The target is a CMP/dCMP-type deaminase domain-containing protein, or possibly one domain of it.

Target sequence: MRYLSGSEEKKALEYLTKVTQIALSSTCERSRCGSIIVQNDEIIGSGFNSPPQNKEESRRCSDPKESYHKKVKDTTCCVHAEQRAIIDALRNNSNQLSSSRLYFIRVDEDGIPLHAGKPYCTICSKMALDVGIEEFVLWHEDGICVYDTNEYNTLSFQYSE

Starting binder sequence: NKNKLAFLFKLLYFMQFGDNEKKFKEFFKKQFRNFLEDFKDKLSEEEIKKLEEKYYEKMLEVFRKKKKGELSASELLEALSKIIDEAEEEAKSQ

A model of the two together, with the target as the first chain:
Amino acid sequence: MRYLSGSEEKKALEYLTKVTQIALSSTCERSRCGSIIVQNDEIIGSGFNSPPQNKEESRRCSDPKESYHKKVKDTTCCVHAEQRAIIDALRNNSNQLSSSRLYFIRVDEDGIPLHAGKPYCTICSKMALDVGIEEFVLWHEDGICVYDTNEYNTLSFQYSE
Amino acid sequence: NKNKLAFLFKLLYFMQFGDNEKKFKEFFKKQFRNFLEDFKDKLSEEEIKKLEEKYYEKMLEVFRKKKKGELSASELLEALSKIIDEAEEEAKSQ
């Protein structure tokens, strides 16, 4: 991983403000998030987290998690912003996914951008590896951080508080 | 300075997508104080208020230019970055 500085940092800030705007469309009750995928200075995919198809009838946030059988592995009802950005890029720009860069932002209740936590999403990073996304960009307290996608995947399986 | 980047990012976002000067004043005051957190032991409350008033007026001028369509996103970023660097240097020199 590496922290950005200079012109790279300024460029990433421009992308992160666009991701912040996308995150405002999220209907997630826990954490509103946005993501974009960039190749050659073009946004090739974008997404925010919400229930499947953006349909409220698919929302399961009130379901008690302990009521699910142990074979139910993903009890999160919302499609992740990263997953949606990947689906969008596959649908519209699939030939540009190889060696691309993914940006992620979450916002508070007032729509103000928040620092990201450590890499945690194993599903998002596995999908990113399979489509050839090379880098993940997160905004940490110490700055804008770029992870190789393989590094992010490894760290997500090692996640601890 | 980690507080400098956070201040820059939040200002950049607010000025691109916000349109209310009263909300901007409240937002700026909070974020400016957070930005100066590392200097709180070196600066009196009076010095902080003086810096806040000075730099609020500079930022308000930039906000108004952005809302009139006089600044691109890149020009806004450069203007904000310059003003924040000036504020940091002035806070250090107190």

Every structure and outcome here comes from computation, so "better" and "poorer" describe predictions rather than measured affinities.

## Lysine to arginine

Binder K10, in helix 1, rests against I112 in a target loop. What happens with K to R at position 10?

Prediction: The replacement is helpful. R10 keeps the I112 contact, reaches the target's P113 and hydrogen bonds to its backbone. Arginine's longer reach and extra hydrogen-bond donors probably suit this loop. The variant becomes the parent sequence, the design on which further replacements are made.

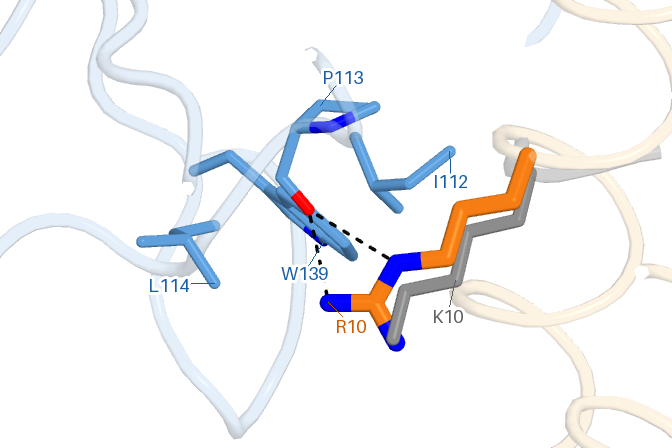
K to R at position 10 near target I112 and P113, with the old side chain gray, the new one orange and target residues blue. Throughout, dashed lines are the polar contacts of just the one model drawn; the text follows the consensus of the predictions, so the two can differ.

## Phenylalanine to methionine

Binder F9, also in helix 1, nestles among the target's L13, L16, T17, I105, P113 and W139. How does F to M at position 9 fare?

Prediction: The variant scores far below the parent sequence, so F9 stays. Methionine retains much of the pocket but loses target T17 and I105. Although hydrophobic, its slim, flexible chain probably fills the space less well than a flat ring.

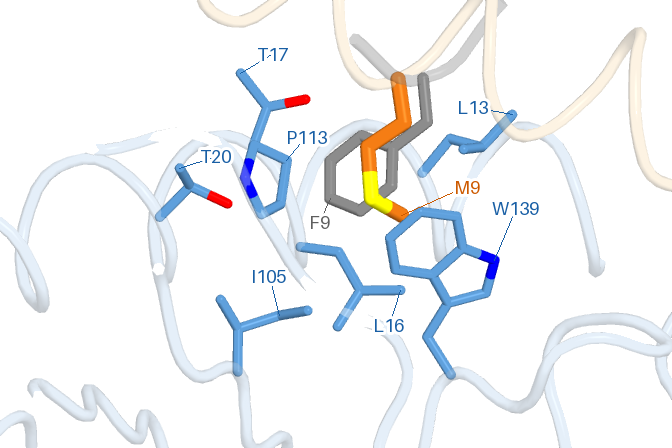
F to M at position 9, with target L13, L16, I105, P113 and W139.

## Leucine to histidine

One turn earlier, binder L5 lies against the target's E9, L13 and G143. What does L to H at position 5 do?

Prediction: It makes a much poorer predicted binder and is dropped. Histidine hydrogen bonds to target E9 and W139 and touches I144, but gives up L13 and G143. The polar bonds apparently cannot make up for leucine's nonpolar fit.

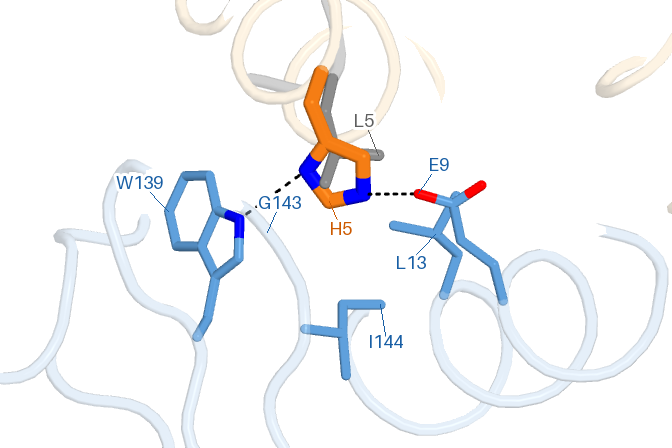
L to H at position 5, with target E9, L13, W139, G143 and I144.

## Leucine to valine

Binder L12, in helix 1, meets L13 and T17 on the target's helix. What follows from L to V at position 12?

Prediction: This replacement is harmful, and L12 remains. Valine only grazes those two target residues. Being a carbon shorter, it probably lacks the necessary reach, and its branching close to the backbone is also less suited to a helix.

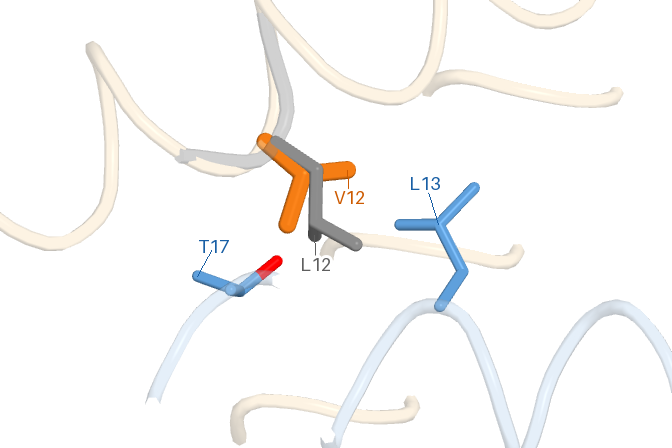
L to V at position 12, with target L13 and T17.

## Alanine to leucine

In helix 4, binder A73 makes no lasting contact with the target. What is the effect of A to L at position 73?

Prediction: The variant scores above the parent sequence and takes its place. L73 reaches the target's E14. Even a charged residue has a nonpolar stem, and leucine likely gains by covering surface that alanine cannot reach.

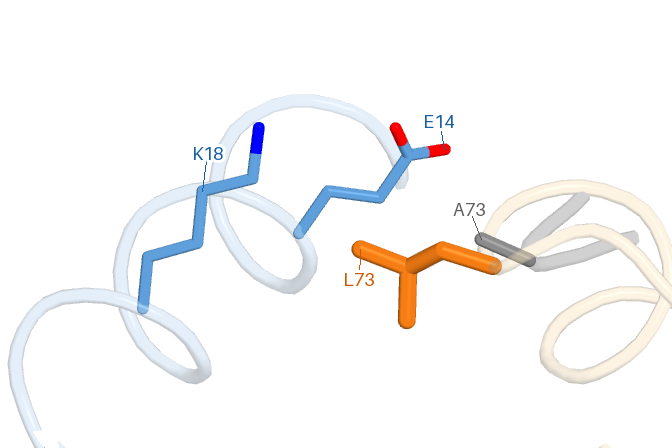
A to L at position 73, with target E14 and K18.

## Lysine to arginine near the N-terminus

Binder K2, at the start of helix 1, forms a salt bridge with E141 in a target loop. Does K to R at position 2 matter?

Prediction: The replacement is harmless but brings no clear gain, so K2 stays. Arginine makes the same salt bridge, suggesting that either positive side chain serves here.

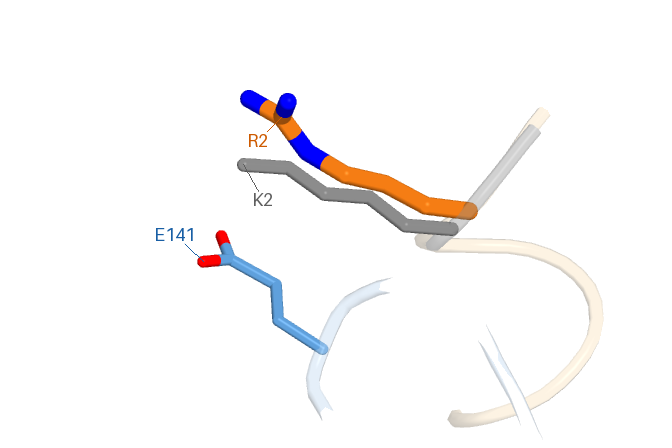
K to R at position 2, with target E141.

## Leucine to asparagine in helix 4

Binder L77 leans against the target's K10 and L13. How does L to N at position 77 compare?

Prediction: The two score about level, and the parent sequence is kept. Asparagine loses target L13 but hydrogen bonds to target E14 and the backbone of target K10. With charged neighbours at hand, polar bonds may offset the lost hydrophobic contact.

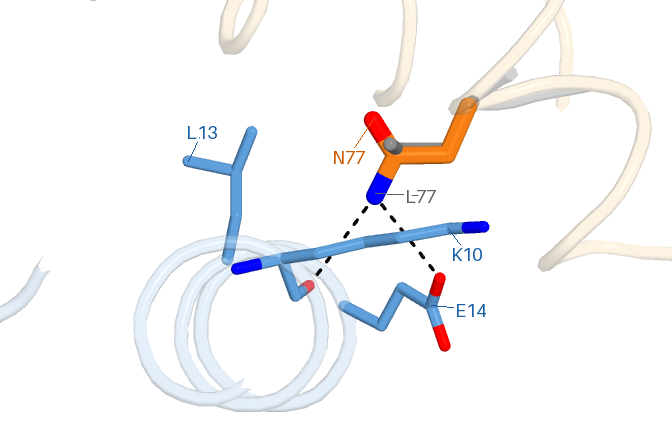
L to N at position 77, with target K10, L13 and E14.

## Phenylalanine to alanine

In the current parent sequence, binder F9 contacts the target's L13, L16, I105, P113 and W139. What happens with F to A at position 9?

Prediction: The replacement is very harmful and is discarded. The variant cannot be placed on the target with confidence, so its contacts are unknown. Together with the methionine result, this suggests that the ring anchors the interface.

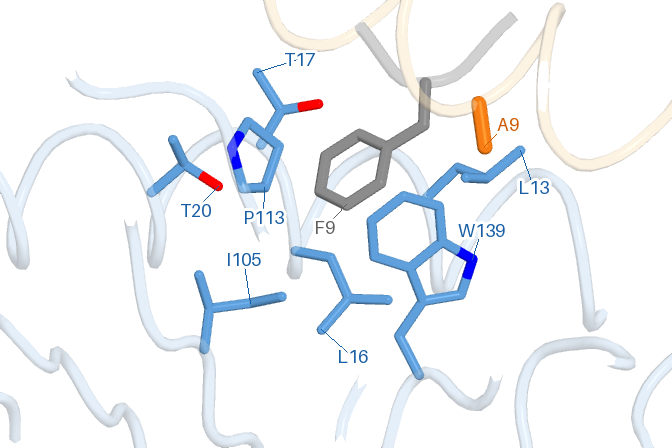
F to A at position 9, with target L13, L16, I105, P113 and W139.

## Leucine to asparagine in helix 1

Binder L12 now sits against target L13. What does L to N at position 12 bring?

Prediction: The variant falls far below the parent sequence and is set aside. Asparagine still touches target L13 and adds a hydrogen bond to target T17, while binder L5 loses its own contact with L13. A short, polar side chain seems a poor cover for this hydrophobic spot.

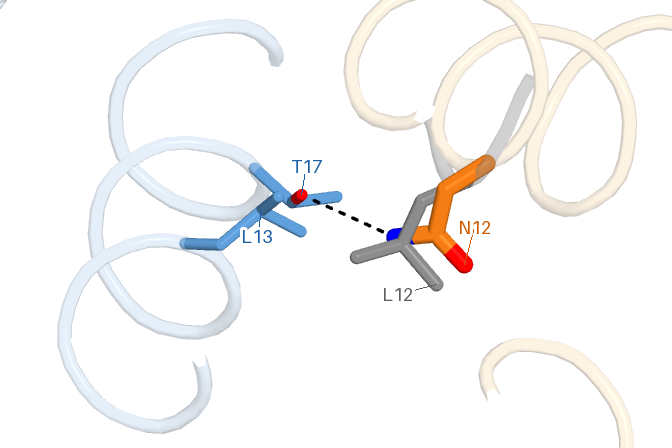
L to N at position 12, with target L13 and T17.

## Tyrosine to alanine

Binder Y13, in helix 1, lies along the target's T17, T20 and Q21, and hydrogen bonds to Q21. How does Y to A at position 13 fare?

Prediction: This is a better predicted binder, and it becomes the parent sequence. A13 touches target P113 instead. Binder F14 gains target I112 and binder K2 gains target D142, although binder R10 loses its contacts with P113. Removing the bulky ring may let the helix settle more comfortably against the target's loops.

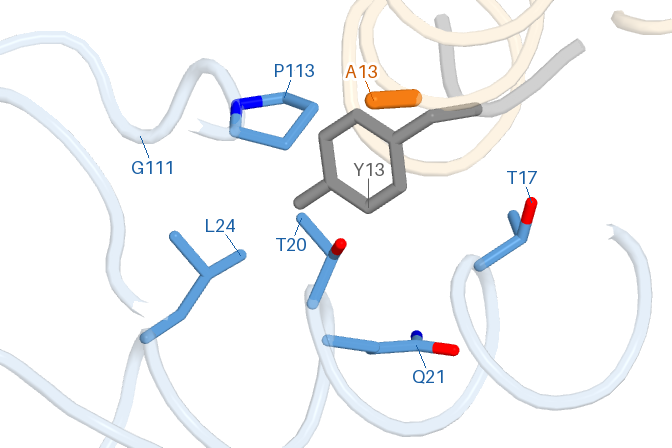
Y to A at position 13, with target T17, T20, Q21 and P113.

## Serine to aspartate

Binder S81, in helix 4, has no consistent partner on the target. What comes of S to D at position 81?

Prediction: The replacement is neutral and is not carried forward. D81 forms a salt bridge with target K10. Exposed charge pairs often add little, perhaps because water already satisfies both partners.

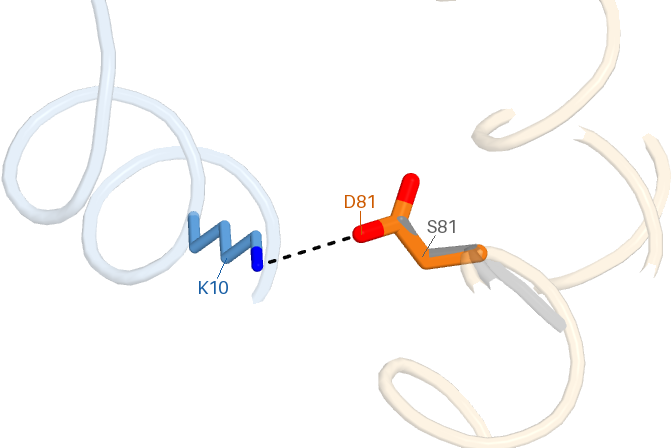
S to D at position 81, with target K10.

## Leucine to glutamine

Binder L12 still rests on target L13. What is the result of L to Q at position 12?

Prediction: The variant is a far poorer predicted binder, so leucine stays. Glutamine leaves target L13 to touch and hydrogen bond to target T17. Taken with valine and asparagine, this suggests that the position needs both reach and nonpolar character.

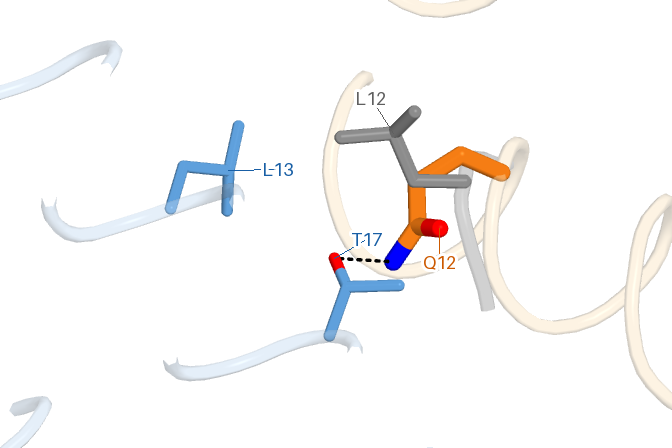
L to Q at position 12, with target L13 and T17.

## Alanine to glutamate

Binder A13 touches target P113. What does A to E at position 13 do?

Prediction: It is strongly harmful, and A13 is retained. Glutamate contacts target T20 and Q21 and hydrogen bonds to Q21, much as tyrosine does. Binder R10 regains target P113, but the contacts of binder F14 with target I112 and binder K2 with target D142 disappear. The larger side chain may undo the fit that alanine allows, and partly burying a charge could add to the cost.

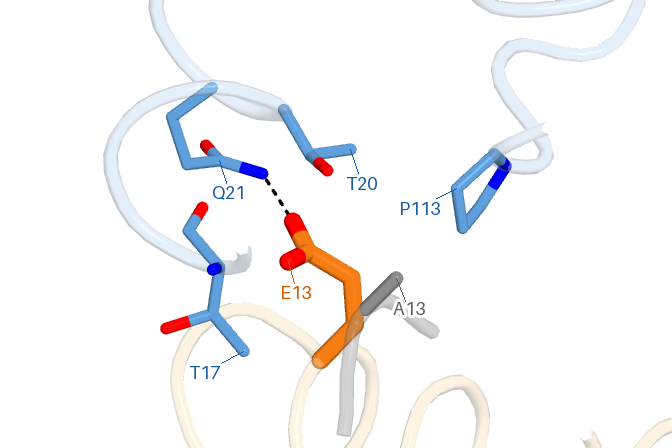
A to E at position 13, with target T17, T20, Q21 and P113.

## Leucine to tyrosine

Binder L77 continues to contact the target's K10 and L13. How does L to Y at position 77 turn out?

Prediction: The score is essentially unchanged, and L77 stays. Tyrosine touches the same two target residues. Since asparagine is also tolerated, this position appears to accept a wide range of sizes and polarities.

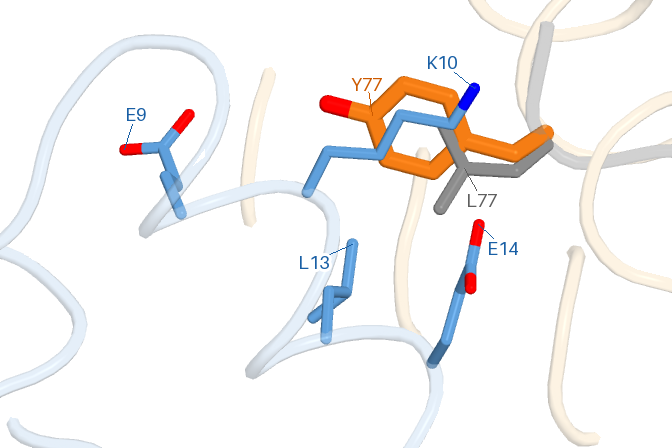
L to Y at position 77, with target E9, K10, L13 and E14.

## Aspartate to glutamine

Binder D38 sits in helix 2, away from the target. What happens with D to Q at position 38?

Prediction: The replacement is helpful and enters the parent sequence. Q38 makes no lasting target contact either, so the contacts do not explain the gain. Glutamine favors helices more than aspartate does and removes a negative charge, either of which might contribute.

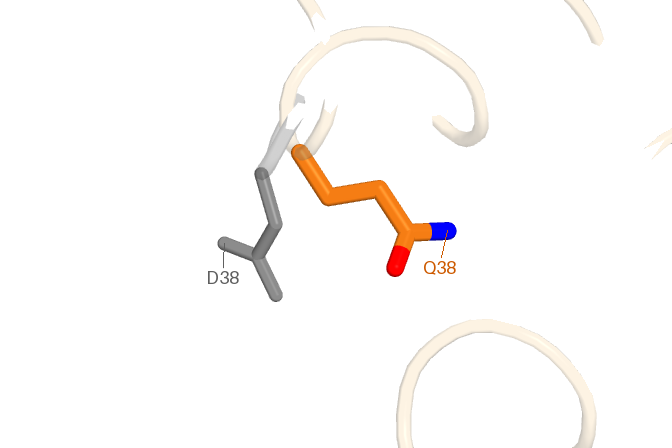
D to Q at position 38, with no target residue close enough to be drawn.

## Glutamine to asparagine

Binder Q16, in helix 1, touches the target's T17 and Q21. What changes with Q to N at position 16?

Prediction: The variant scores about the same as the parent sequence, which is kept. The shorter asparagine retains target T17 but no longer reaches Q21, suggesting that this contact contributes little.

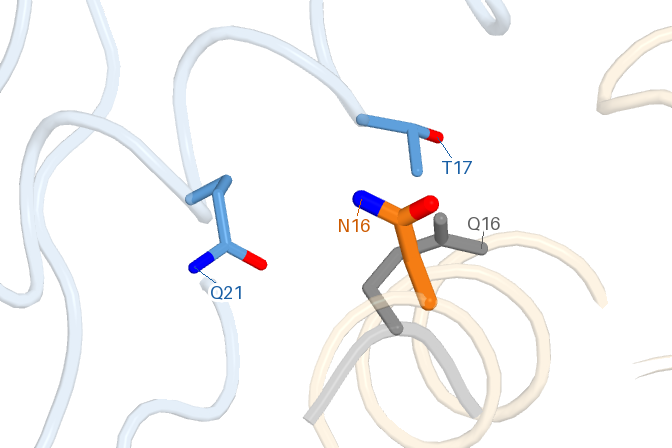
Q to N at position 16, with target T17 and Q21.

## Alanine to leucine in helix 1

Binder A13 now sits against the target's T20 and P113. How does A to L at position 13 fare?

Prediction: The variant scores far below the parent sequence and is dropped. Leucine keeps both contacts and adds target T17, but binder A6 loses target W139, and binder R10 and F14 lose target I112. Extra bulk probably wedges the helix away from those residues. Tyrosine, glutamate and leucine all trail alanine, pointing to size as the shared problem.

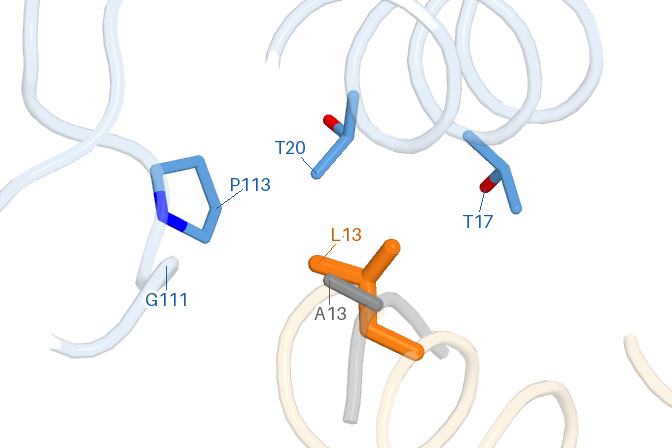
A to L at position 13, with target T17, T20, G111 and P113.

## What this target wants from a binder

The best design carries K to R at position 10, Y to A at position 13, D to Q at position 38 and A to L at position 73. It scores far above the starting binder, and its interface is predicted with confidence.

Final binder sequence: NKNKLAFLFRLLAFMQFGDNEKKFKEFFKKQFRNFLEQFKDKLSEEEIKKLEEKYYEKMLEVFRKKKKGELSLSELLEALSKIIDEAEEEAKSQ

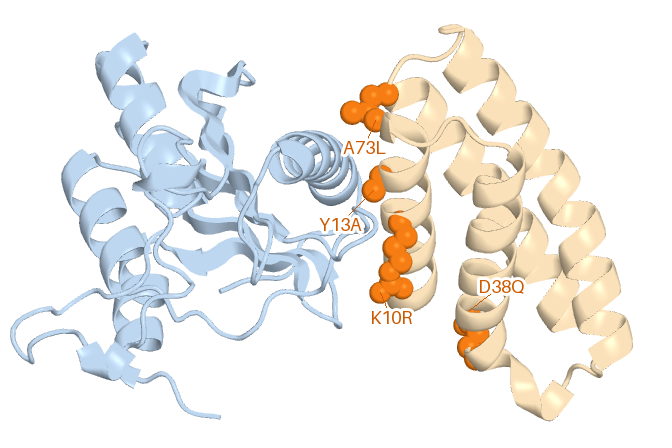
The final complex, with the target pale blue, the binder pale orange and side chains that differ from the start as orange spheres.

The predictions favor a hydrophobic face on binder helix 1. Position 9 wants phenylalanine, filling the pocket of target L13, L16, I105, P113 and W139. Positions 5 and 12 want leucine against target L13. Position 13 does best with a small alanine beside target T20 and P113, while its neighbours R10, F14 and F17 gather around target I112.

Beyond that face, the predictions favor leucine at binder position 73, reaching target E14, T17 and K18, and glutamine at position 38, for reasons that remain unclear. Binder position 2 accepts lysine or arginine beside the target's acidic loop, and positions 16, 77 and 81 tolerate the replacements tried.

The changes to avoid, according to the predictions, are removing the ring at binder position 9, shortening position 12, adding bulk at position 13, and trading the leucines at positions 5 and 12 for polar side chains, even ones that gain a hydrogen bond.